The chemical problem at this site is to fit a surface that mixes charged, polar and greasy side chains, spread across helices and neighbouring strands. Burying the greasy parts pays only if the polar groups beside them keep their partners or their water. The target was a Dabb family protein from Bacillota, possibly one domain of it, and the binder was a nanobody. All structures here were computed, and every verdict on binding is a prediction from those models, not a measurement.

Target sequence: MKIESEVTMTHIVFFKLKESTPENQDQLAAILNKMQGKIDLVHEMEVGKDFLHSDRSFDVALIVRLDKENLDAYQNNALHCACKKEFAPLVDYSKTVDFE

Starting nanobody: QVQLVESGGGSVQAGGSLRLSCAASGNIDAIFVMGWFRQGPGKEREGVASIDTVNGRTYYTDSVKGRFTISQDNAKNTIYLQMNSLKPEDTAMYFCAGSQGLNYRIVSESDYKYWGRGTQVTVSS

Computed backbone of the complex, before any changes:
């Protein structure tokens, strides 16, 4: 075996909604959770809704753990892209962190 | 897997107009923001305008705001850059780019994974 296949990464996305309401947080979280357990590449997925609502707060977080070599395949995954198209109208912007 | 092909470049006199097109093909389902970048002689490539292909929201750098308009035709998988009131400083190679992210407001090269080969725009005074 020439290359270790177990380089796991964490991909975190923070979403800011156009309108930061509990209903819209629930809706975004529900759409993201359609991916839960449905993408073989993903080891773990967590969706969190912010409760502080401070000036520095985002509204929803997505945490995904997968092998680093599969990040491109995850980004191009059909279910992932379909969910992203469905929730994109709710999102003002997002920020990401990617680490091992 | 993704091709971006620019067209519509050319030479015009100052005050003139041009319309650039960028046709996207291949596996484009992962592209959610598209944008235009430009690189003038001896300069670094800089962002010009971008569009959120799902929401239709647009962003412009200050130097082109009010003169350039980015738009899209989703049926043709094509974005456009209408360039009005052109100035000699707009002379550059113009590149189409595609991003997998949702951030349309900040046109950083590092956010864009897919790139066209560019089309030349030359504005003479």
């Amino acid at each position: 075996m020439k290359i270790e296949s177990e380089v796991t990464m964490t991909h975190i996305v923070f979403f800011k909604l156009k309108e930061s309401t509990p209903e819209n947080q629930d809706q975004l979280a529900a759409i993201l959770n359609k991916m839960q357990g449905k993408i073989d590449l993903v080891h773990e997925m967590e969706v969190g809704k912010d409760f502080l609502h401070s000036d520095r707060s985002f509204d929803v977080a997505l945490i995904v753990r997968l092998d680093k070599e599969n990040l491109d395949a995850y980004q191009n995954n059909a279910l992932h892209c379909a969910c992203k198209k469905e929730f994109a109208p709710l999102v003002d912007y997002s920020k990401t962190v990617d680490f091992e | 897997q993704v091709q971006l092909v620019e067209s519509g470049g050319g030479s015009v006199q100052a005050g003139g107009s041009l319309r650039l097109s960028c046709a996207a093909s291949g596996n484009i389902d992962a592209i959610f923001v598209m944008g235009w970048f430009r690189q003038g002689p001896g300069k670094e490539r800089e962002g010009v305008a971008s569009i959120d292909t799902v929401n239709g929201r647009t962003y412009y750098t200050d130097s082109v705001k009010g003169r350039f308009t980015i738009s899209q035709d989703n049926a043709k998988n094509t974005i456009y850059l209408q360039m009005n009131s052109l100035k000699p400083e707009d002379t550059a190679m113009y590149f189409c780019a595609g991003s997998q992210g949702l951030n349309y407001r900040i046109v950083s090269e590092s956010d864009y994974k897919y790139w066209g080969r560019g089309t030349q725009v030359t504005v003479s005074s």

Numbering runs sequentially along each chain, not by an antibody scheme. All changes were in the nanobody, and each candidate was built on and compared with the running best, initially the starting design.

## Candidate 1: positions 30 and 32

Two CDR1 residues changed, A to T at position 30 and F to I at position 32. A30 had rested against target N76, and F32 against K84 and K85. The pair was predicted to be damaging, and no reliable binding arrangement emerged. Branching near the backbone may have fitted poorly at either position.

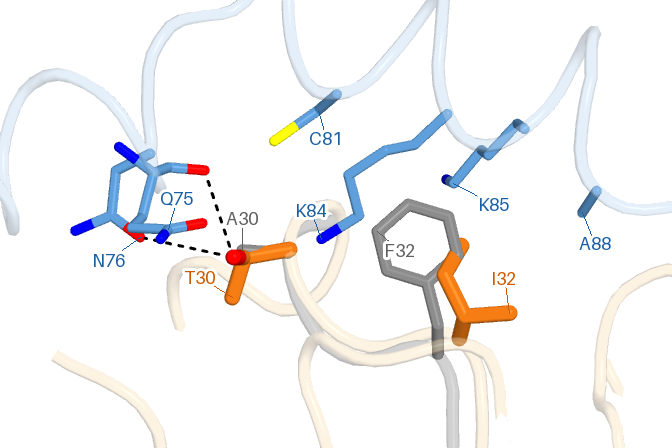
A30T and F32I near target N76, K84 and K85, with old side chains gray, new ones orange and target residues blue. These views use one predicted model apiece and draw its polar contacts as dashes; the description keeps to bonds found in a majority of the models.

## Candidate 2: positions 102 and 105

CDR3 received L to D at position 102 and R to Y at position 105. L102 had contacted target K84, F87, A88 and V91, while R105 formed a salt bridge with D92. This was predicted to be damaging and left the placement uncertain. Putting charge in a greasy patch and removing an ion pair were both plausible costs.

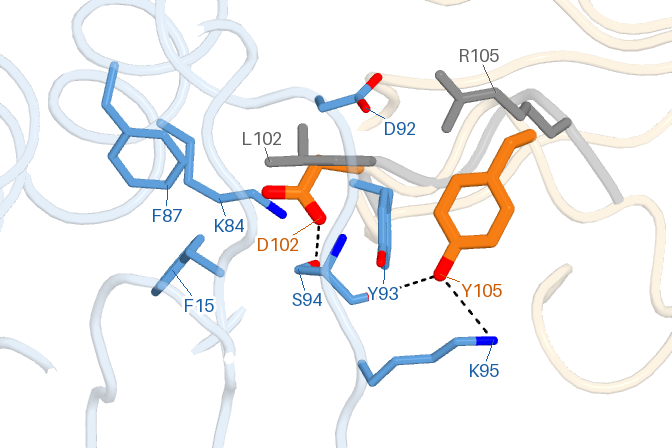
L102D and R105Y near target F87 and D92.

## Candidate 3: positions 57 and 104

The changes were R to Y at position 57 in CDR2 and Y to D at position 104 in CDR3. R57 had hydrogen-bonded to target V91's backbone while lying against the like-charged K18; Y104 only grazed D92. Predicted to be damaging, the pair gave no dependable complex. Losing the hydrogen bond or placing an acid near D92 might explain it.

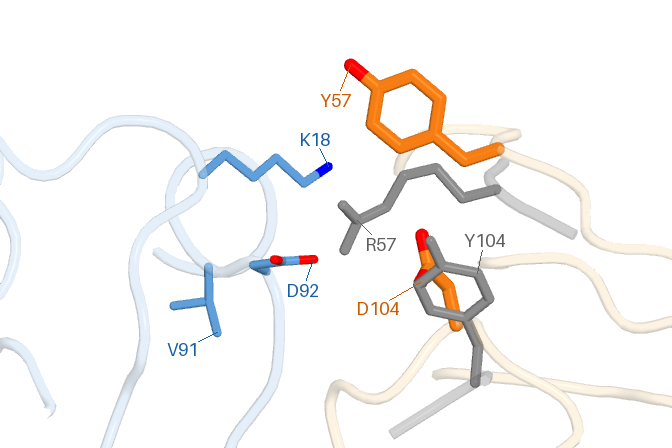
R57Y and Y104D near target K18, V91 and D92.

## Candidate 4: positions 29 and 103

D to G at position 29 came with N to K at position 103. D29 had paired with target K85, and N103 had hydrogen-bonded to S94's backbone. The combination was predicted to be severely damaging, with no trustworthy placement. Glycine could not keep the salt bridge, and lysine may have been repelled by target K95.

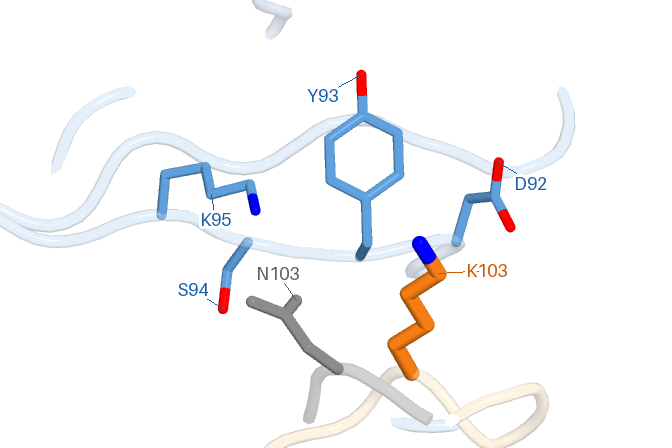
N103K near target S94 and K95.

## Candidate 5: positions 32 and 104

This candidate carried F to D at position 32 and Y to T at position 104. F32 had lain against target K84 and K85, and Y104 had brushed D92. It was predicted to be highly damaging, and the modelled binding was unreliable. Lysines have greasy stems as well as charged tips, so an acid may be a poor substitute for a ring covering them.

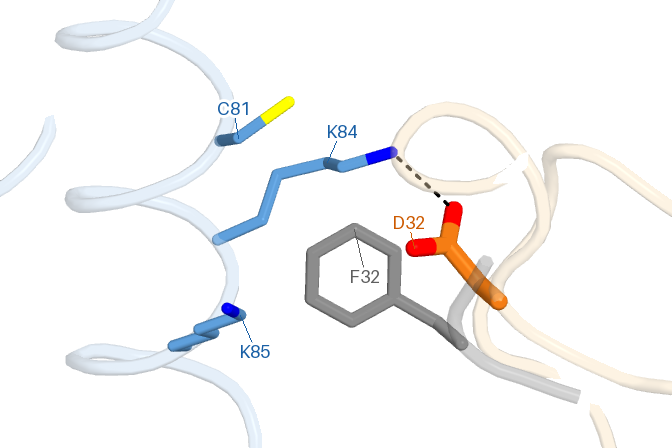
F32D near target C81, K84 and K85.

## Candidate 6: position 30

The only change was A to S at position 30, which adjoined target N76. It was predicted to be tolerated, ranking about level, and was not carried forward. Serine kept the contact and added a hydrogen bond to N76, while nanobody V54 lost touch with target P89. The new bond may merely have replaced one to water.

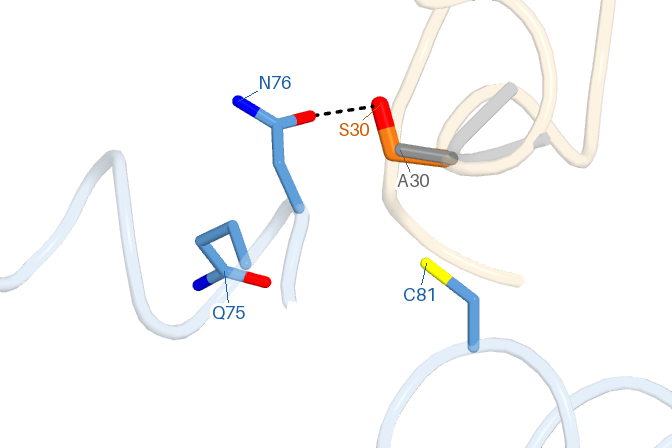
A30S beside target N76.

## Candidate 7: positions 32 and 55

F to D at position 32 was joined by N to Y at position 55. F32 had covered target K84 and K85, and N55 in CDR2 had hydrogen-bonded to A88's backbone. Together they were predicted to be very damaging, yielding no credible arrangement. Both candidates with D32 had fared badly, which cast suspicion on it without clearing Y55.

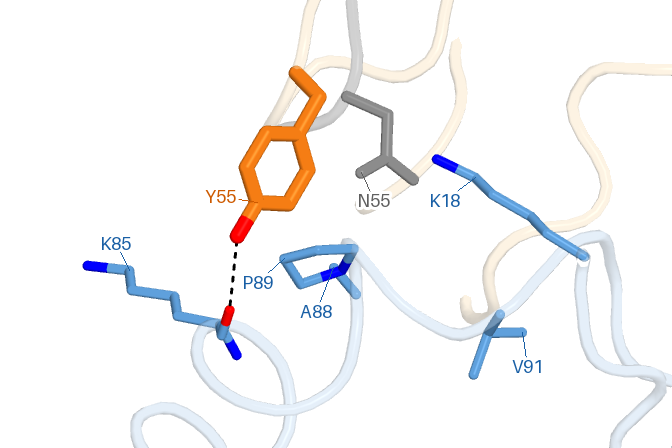
N55Y near target A88 and P89.

## Candidate 8: position 55

N to V at position 55 replaced the residue bonded to target A88's backbone. The change was predicted to be advantageous and entered the running best. V55 settled against target P89, whose nonpolar ring probably suited it. The gain came despite three lost contacts: nanobody D29, V54 and R57 with target K85, P89 and K18, respectively.

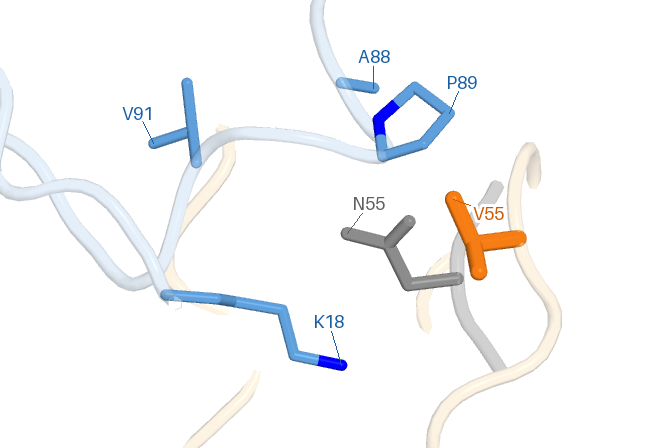
N55V near target A88 and P89.

## Candidate 9: positions 30 and 32

Next came A to G at position 30 and F to Y at position 32. A30 had touched target N76, and F32 now met C81 as well as K84 and K85. The result was predicted to be strongly damaging, with no secure placement. Glycine may have loosened the loop, or the added hydroxyl may have fitted badly.

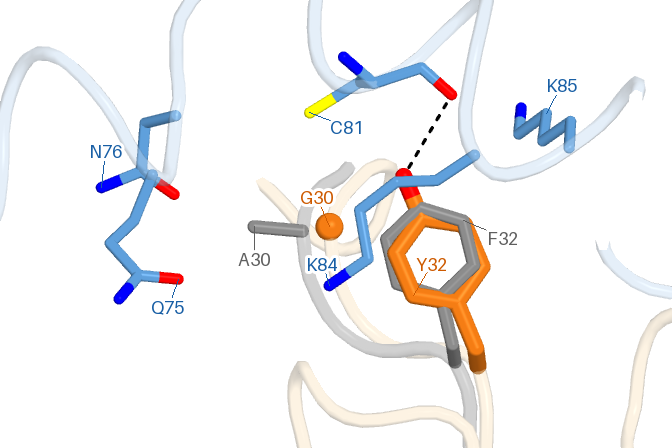
F32Y and A30G near target N76, C81, K84 and K85.

## Candidate 10: positions 55 and 105

V to N at position 55 accompanied R to Y at position 105. V55 had leaned on target P89, and R105 had paired with D92. These changes were predicted to be severely damaging. N55 still reached P89, but Y105 only skimmed target Y93. Undoing the earlier gain and losing the salt bridge probably both contributed.

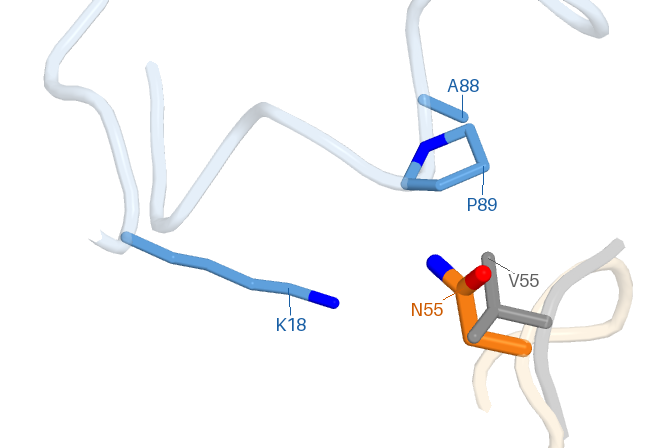
V55N near target A88 and P89.

## Candidate 11: positions 100 and 103

CDR3 took Q to Y at position 100 and N to D at position 103. Q100 had touched target Q75 and made a backbone hydrogen bond to K84; N103 had touched Y93 and bonded to S94's backbone. The pair was predicted to be advantageous, and both joined the running best.

Y100 kept the old contacts and added hydrogen bonds to target D72 and N76. D103 stayed against Y93, trading the S94 bond for a salt bridge with K95. Either gain could have outweighed nanobody L102's lost contacts with target A88 and V91.

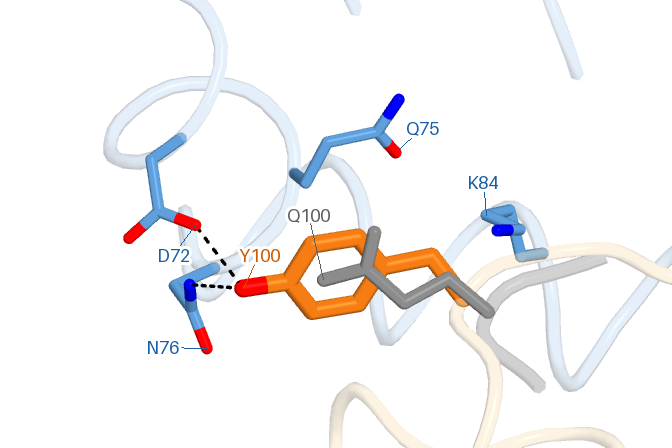
Q100Y near target D72, Q75, N76 and K84.

## Candidate 12: position 30

A to I at position 30 enlarged the side chain next to target N76. This was predicted to be highly damaging. I30 touched both N76 and C81, but nanobody Y100 lost its hydrogen bond to N76. The extra bulk probably crowded a spot where alanine had fitted.

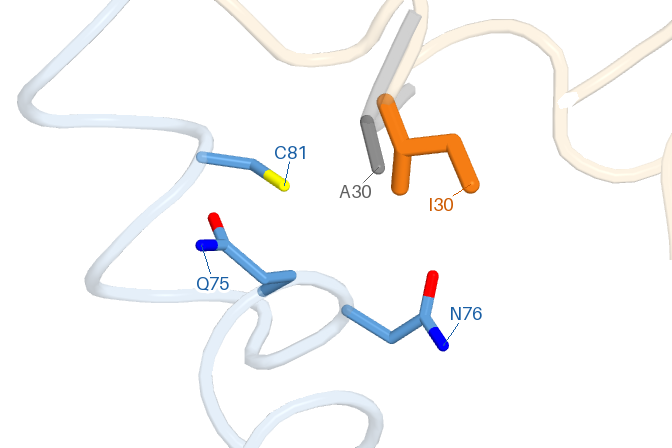
A30I near target N76 and C81.

## Candidate 13: positions 29 and 54

The changes were D to Y at position 29 and V to I at position 54. D29 now only grazed target C81 and K85, while V54 contacted A88. The candidate was predicted to be very damaging. Y29 bonded to target N76's backbone and met C81, and I54 reached both K85 and A88. These added contacts did not explain the decline.

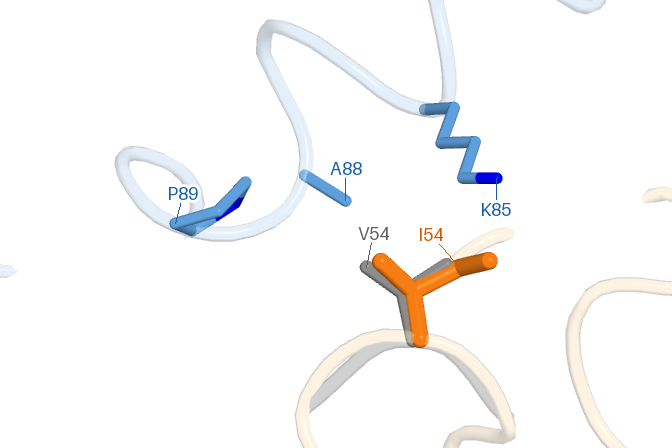
V54I near target K85 and A88.

## Candidate 14: position 103

D to G at position 103 removed the side chain that touched target Y93 and paired with K95. The change was predicted to be damaging. Glycine made only faint contact with D92 and Y93. Elsewhere, nanobody R57 traded its bond to target V91 for a salt bridge with D92, F32 lost C81, and L102 regained V91. Lost contacts and a floppier loop were likely costs.

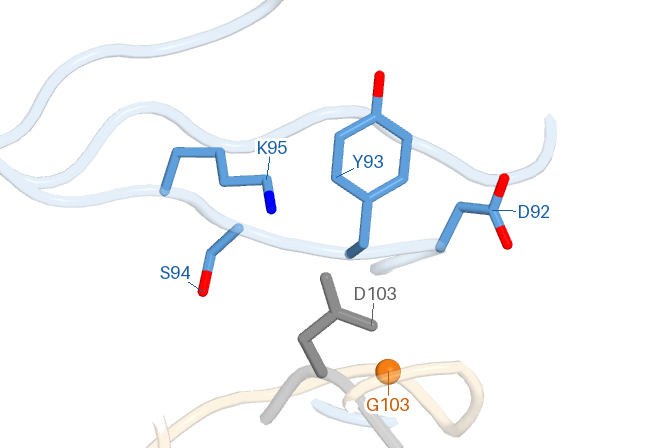
D103G near target Y93 and K95.

## Candidate 15: position 32

F to Y at position 32 added a hydroxyl to the ring lying against target C81, K84 and K85. Even alone, it was predicted to be severely damaging. Y32 kept the lysine contacts and hydrogen-bonded to the backbones of C81 and K85, but no longer nestled against C81; nanobody L102 regained target V91. Burying the hydroxyl may have cost more than its bonds repaid.

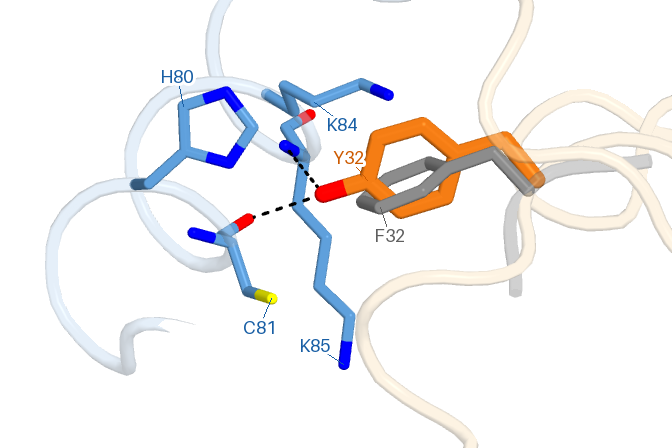
F32Y near target C81, K84 and K85.

## Candidate 16: positions 101 and 102

G to S at position 101 came with L to I at position 102. G101 had no lasting target contact, and L102 touched target K84 and F87. Predicted to be advantageous, the pair became part of the running best. I102 met target F15, F87 and V91, while S101 still had no steady partner. Isoleucine may have fitted this hydrophobic patch better, or serine may have steadied the loop.

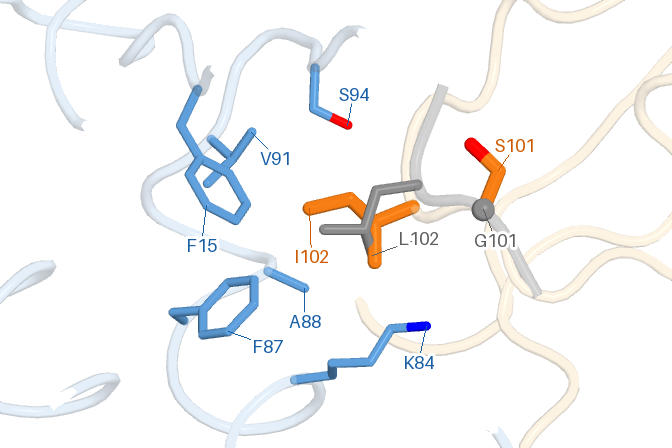
L102I and G101S near target F15, F87 and V91.

## Candidate 17: positions 100 and 103

This candidate combined Y to G at position 100 and D to G at position 103. Y100 had engaged target D72, Q75, N76 and K84, while D103 now contacted only Y93. It was predicted to be strongly damaging. G100 retained just the backbone bond to K84, and G103 brushed D92 and Y93. Nanobody I102 also lost target F15, suggesting a loosened CDR3 that D29's restored salt bridge with K85 could not offset.

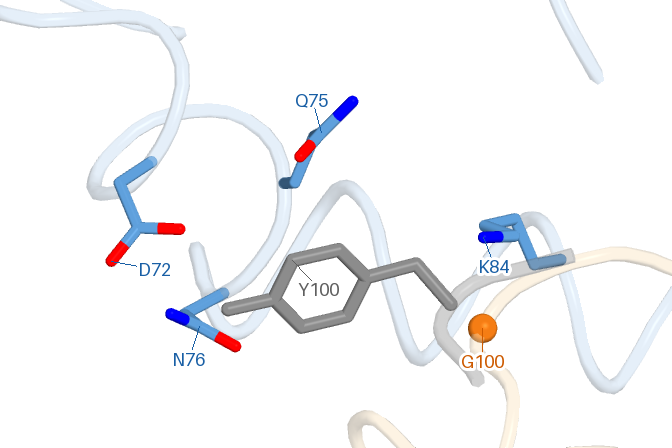
Y100G near target D72, Q75, N76 and K84.

## Candidate 18: positions 103 and 104

D to F at position 103 was paired with Y to R at position 104. D103 had rested on target Y93, and Y104 had grazed D92. The outcome was predicted to be highly damaging. F103 met target V91, and R104 hardly reached Y93. New polar contacts appeared elsewhere, but nanobody R57, Y100 and I102 lost their links to target V91, D72 and F15, respectively, suggesting a less favorable seating.

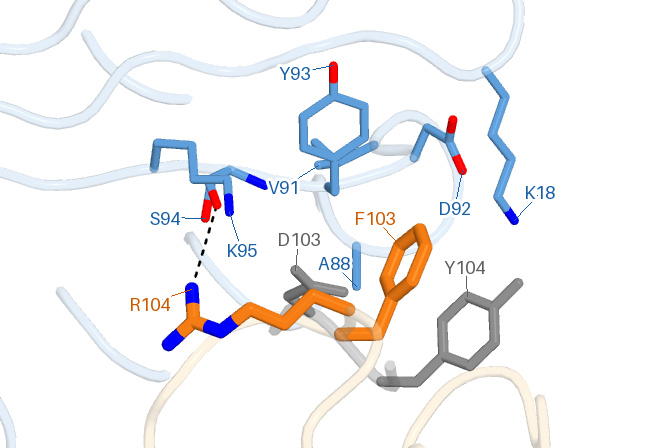
D103F and Y104R near target V91, D92 and Y93.

## Candidate 19: position 100

Y to Q at position 100 restored the original residue where tyrosine had touched target Q75 and bonded to D72, N76 and K84. The reversal was predicted to be severely damaging. Q100 kept the Q75 contact and the backbone bond to K84, but lost the bonds to D72 and N76. Tyrosine's reach to those two residues was probably its main contribution.

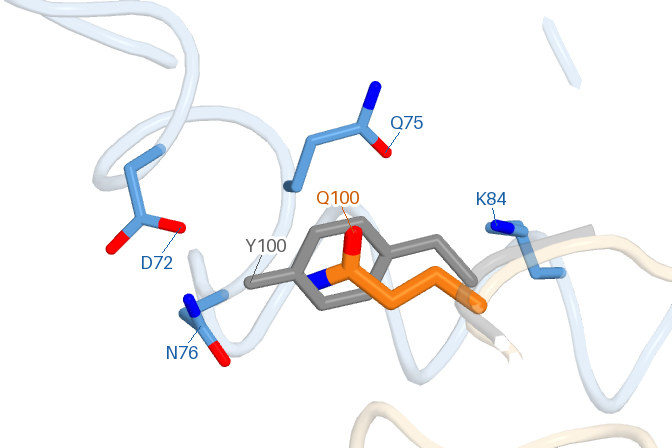
Y100Q near target D72, Q75, N76 and K84.

## What this target wants

Candidate 16 was the overall best, carrying V55, Y100, S101, I102 and D103. It was predicted to be far better than the start, with a confidently modelled interface.

Final nanobody: QVQLVESGGGSVQAGGSLRLSCAASGNIDAIFVMGWFRQGPGKEREGVASIDTVVGRTYYTDSVKGRFTISQDNAKNTIYLQMNSLKPEDTAMYFCAGSYSIDYRIVSESDYKYWGRGTQVTVSS

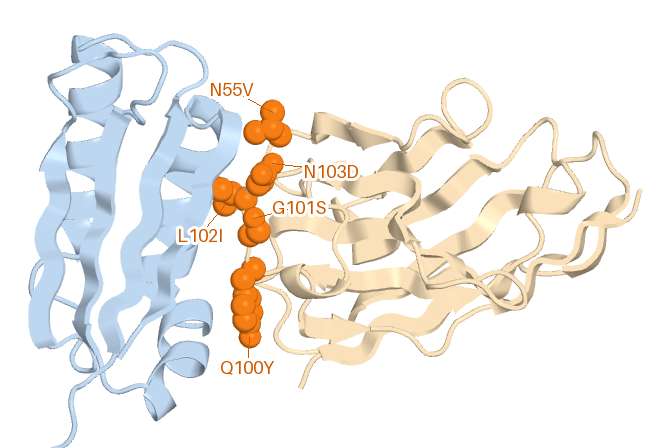
The final complex, with the target pale blue, the nanobody pale orange and side chains that differ from the start as orange spheres.

The predictions favored nonpolar nanobody side chains at three spots: F32 against target C81, K84 and K85, valine at 55 against P89, and isoleucine at 102 against F15, F87 and V91, though isoleucine was tested only alongside S101. They also favored tyrosine at 100, reaching target D72 and N76, a small residue at 30, and aspartate over glycine at 103, beside target Y93.

Nanobody R57 bonded to the backbones of target A88 and V91, while R105 and K113 paired with target D72 and D92, R105 taking D92 and K113 taking D72. These look worth keeping, although none was changed alone.

The predictions argued against bulk at 30, a hydroxyl on the ring at 32 and, less conclusively, acids at 32 or 102. Extra contacts alone were a poor guide, since several candidates gained hydrogen bonds or salt bridges and still fared worse.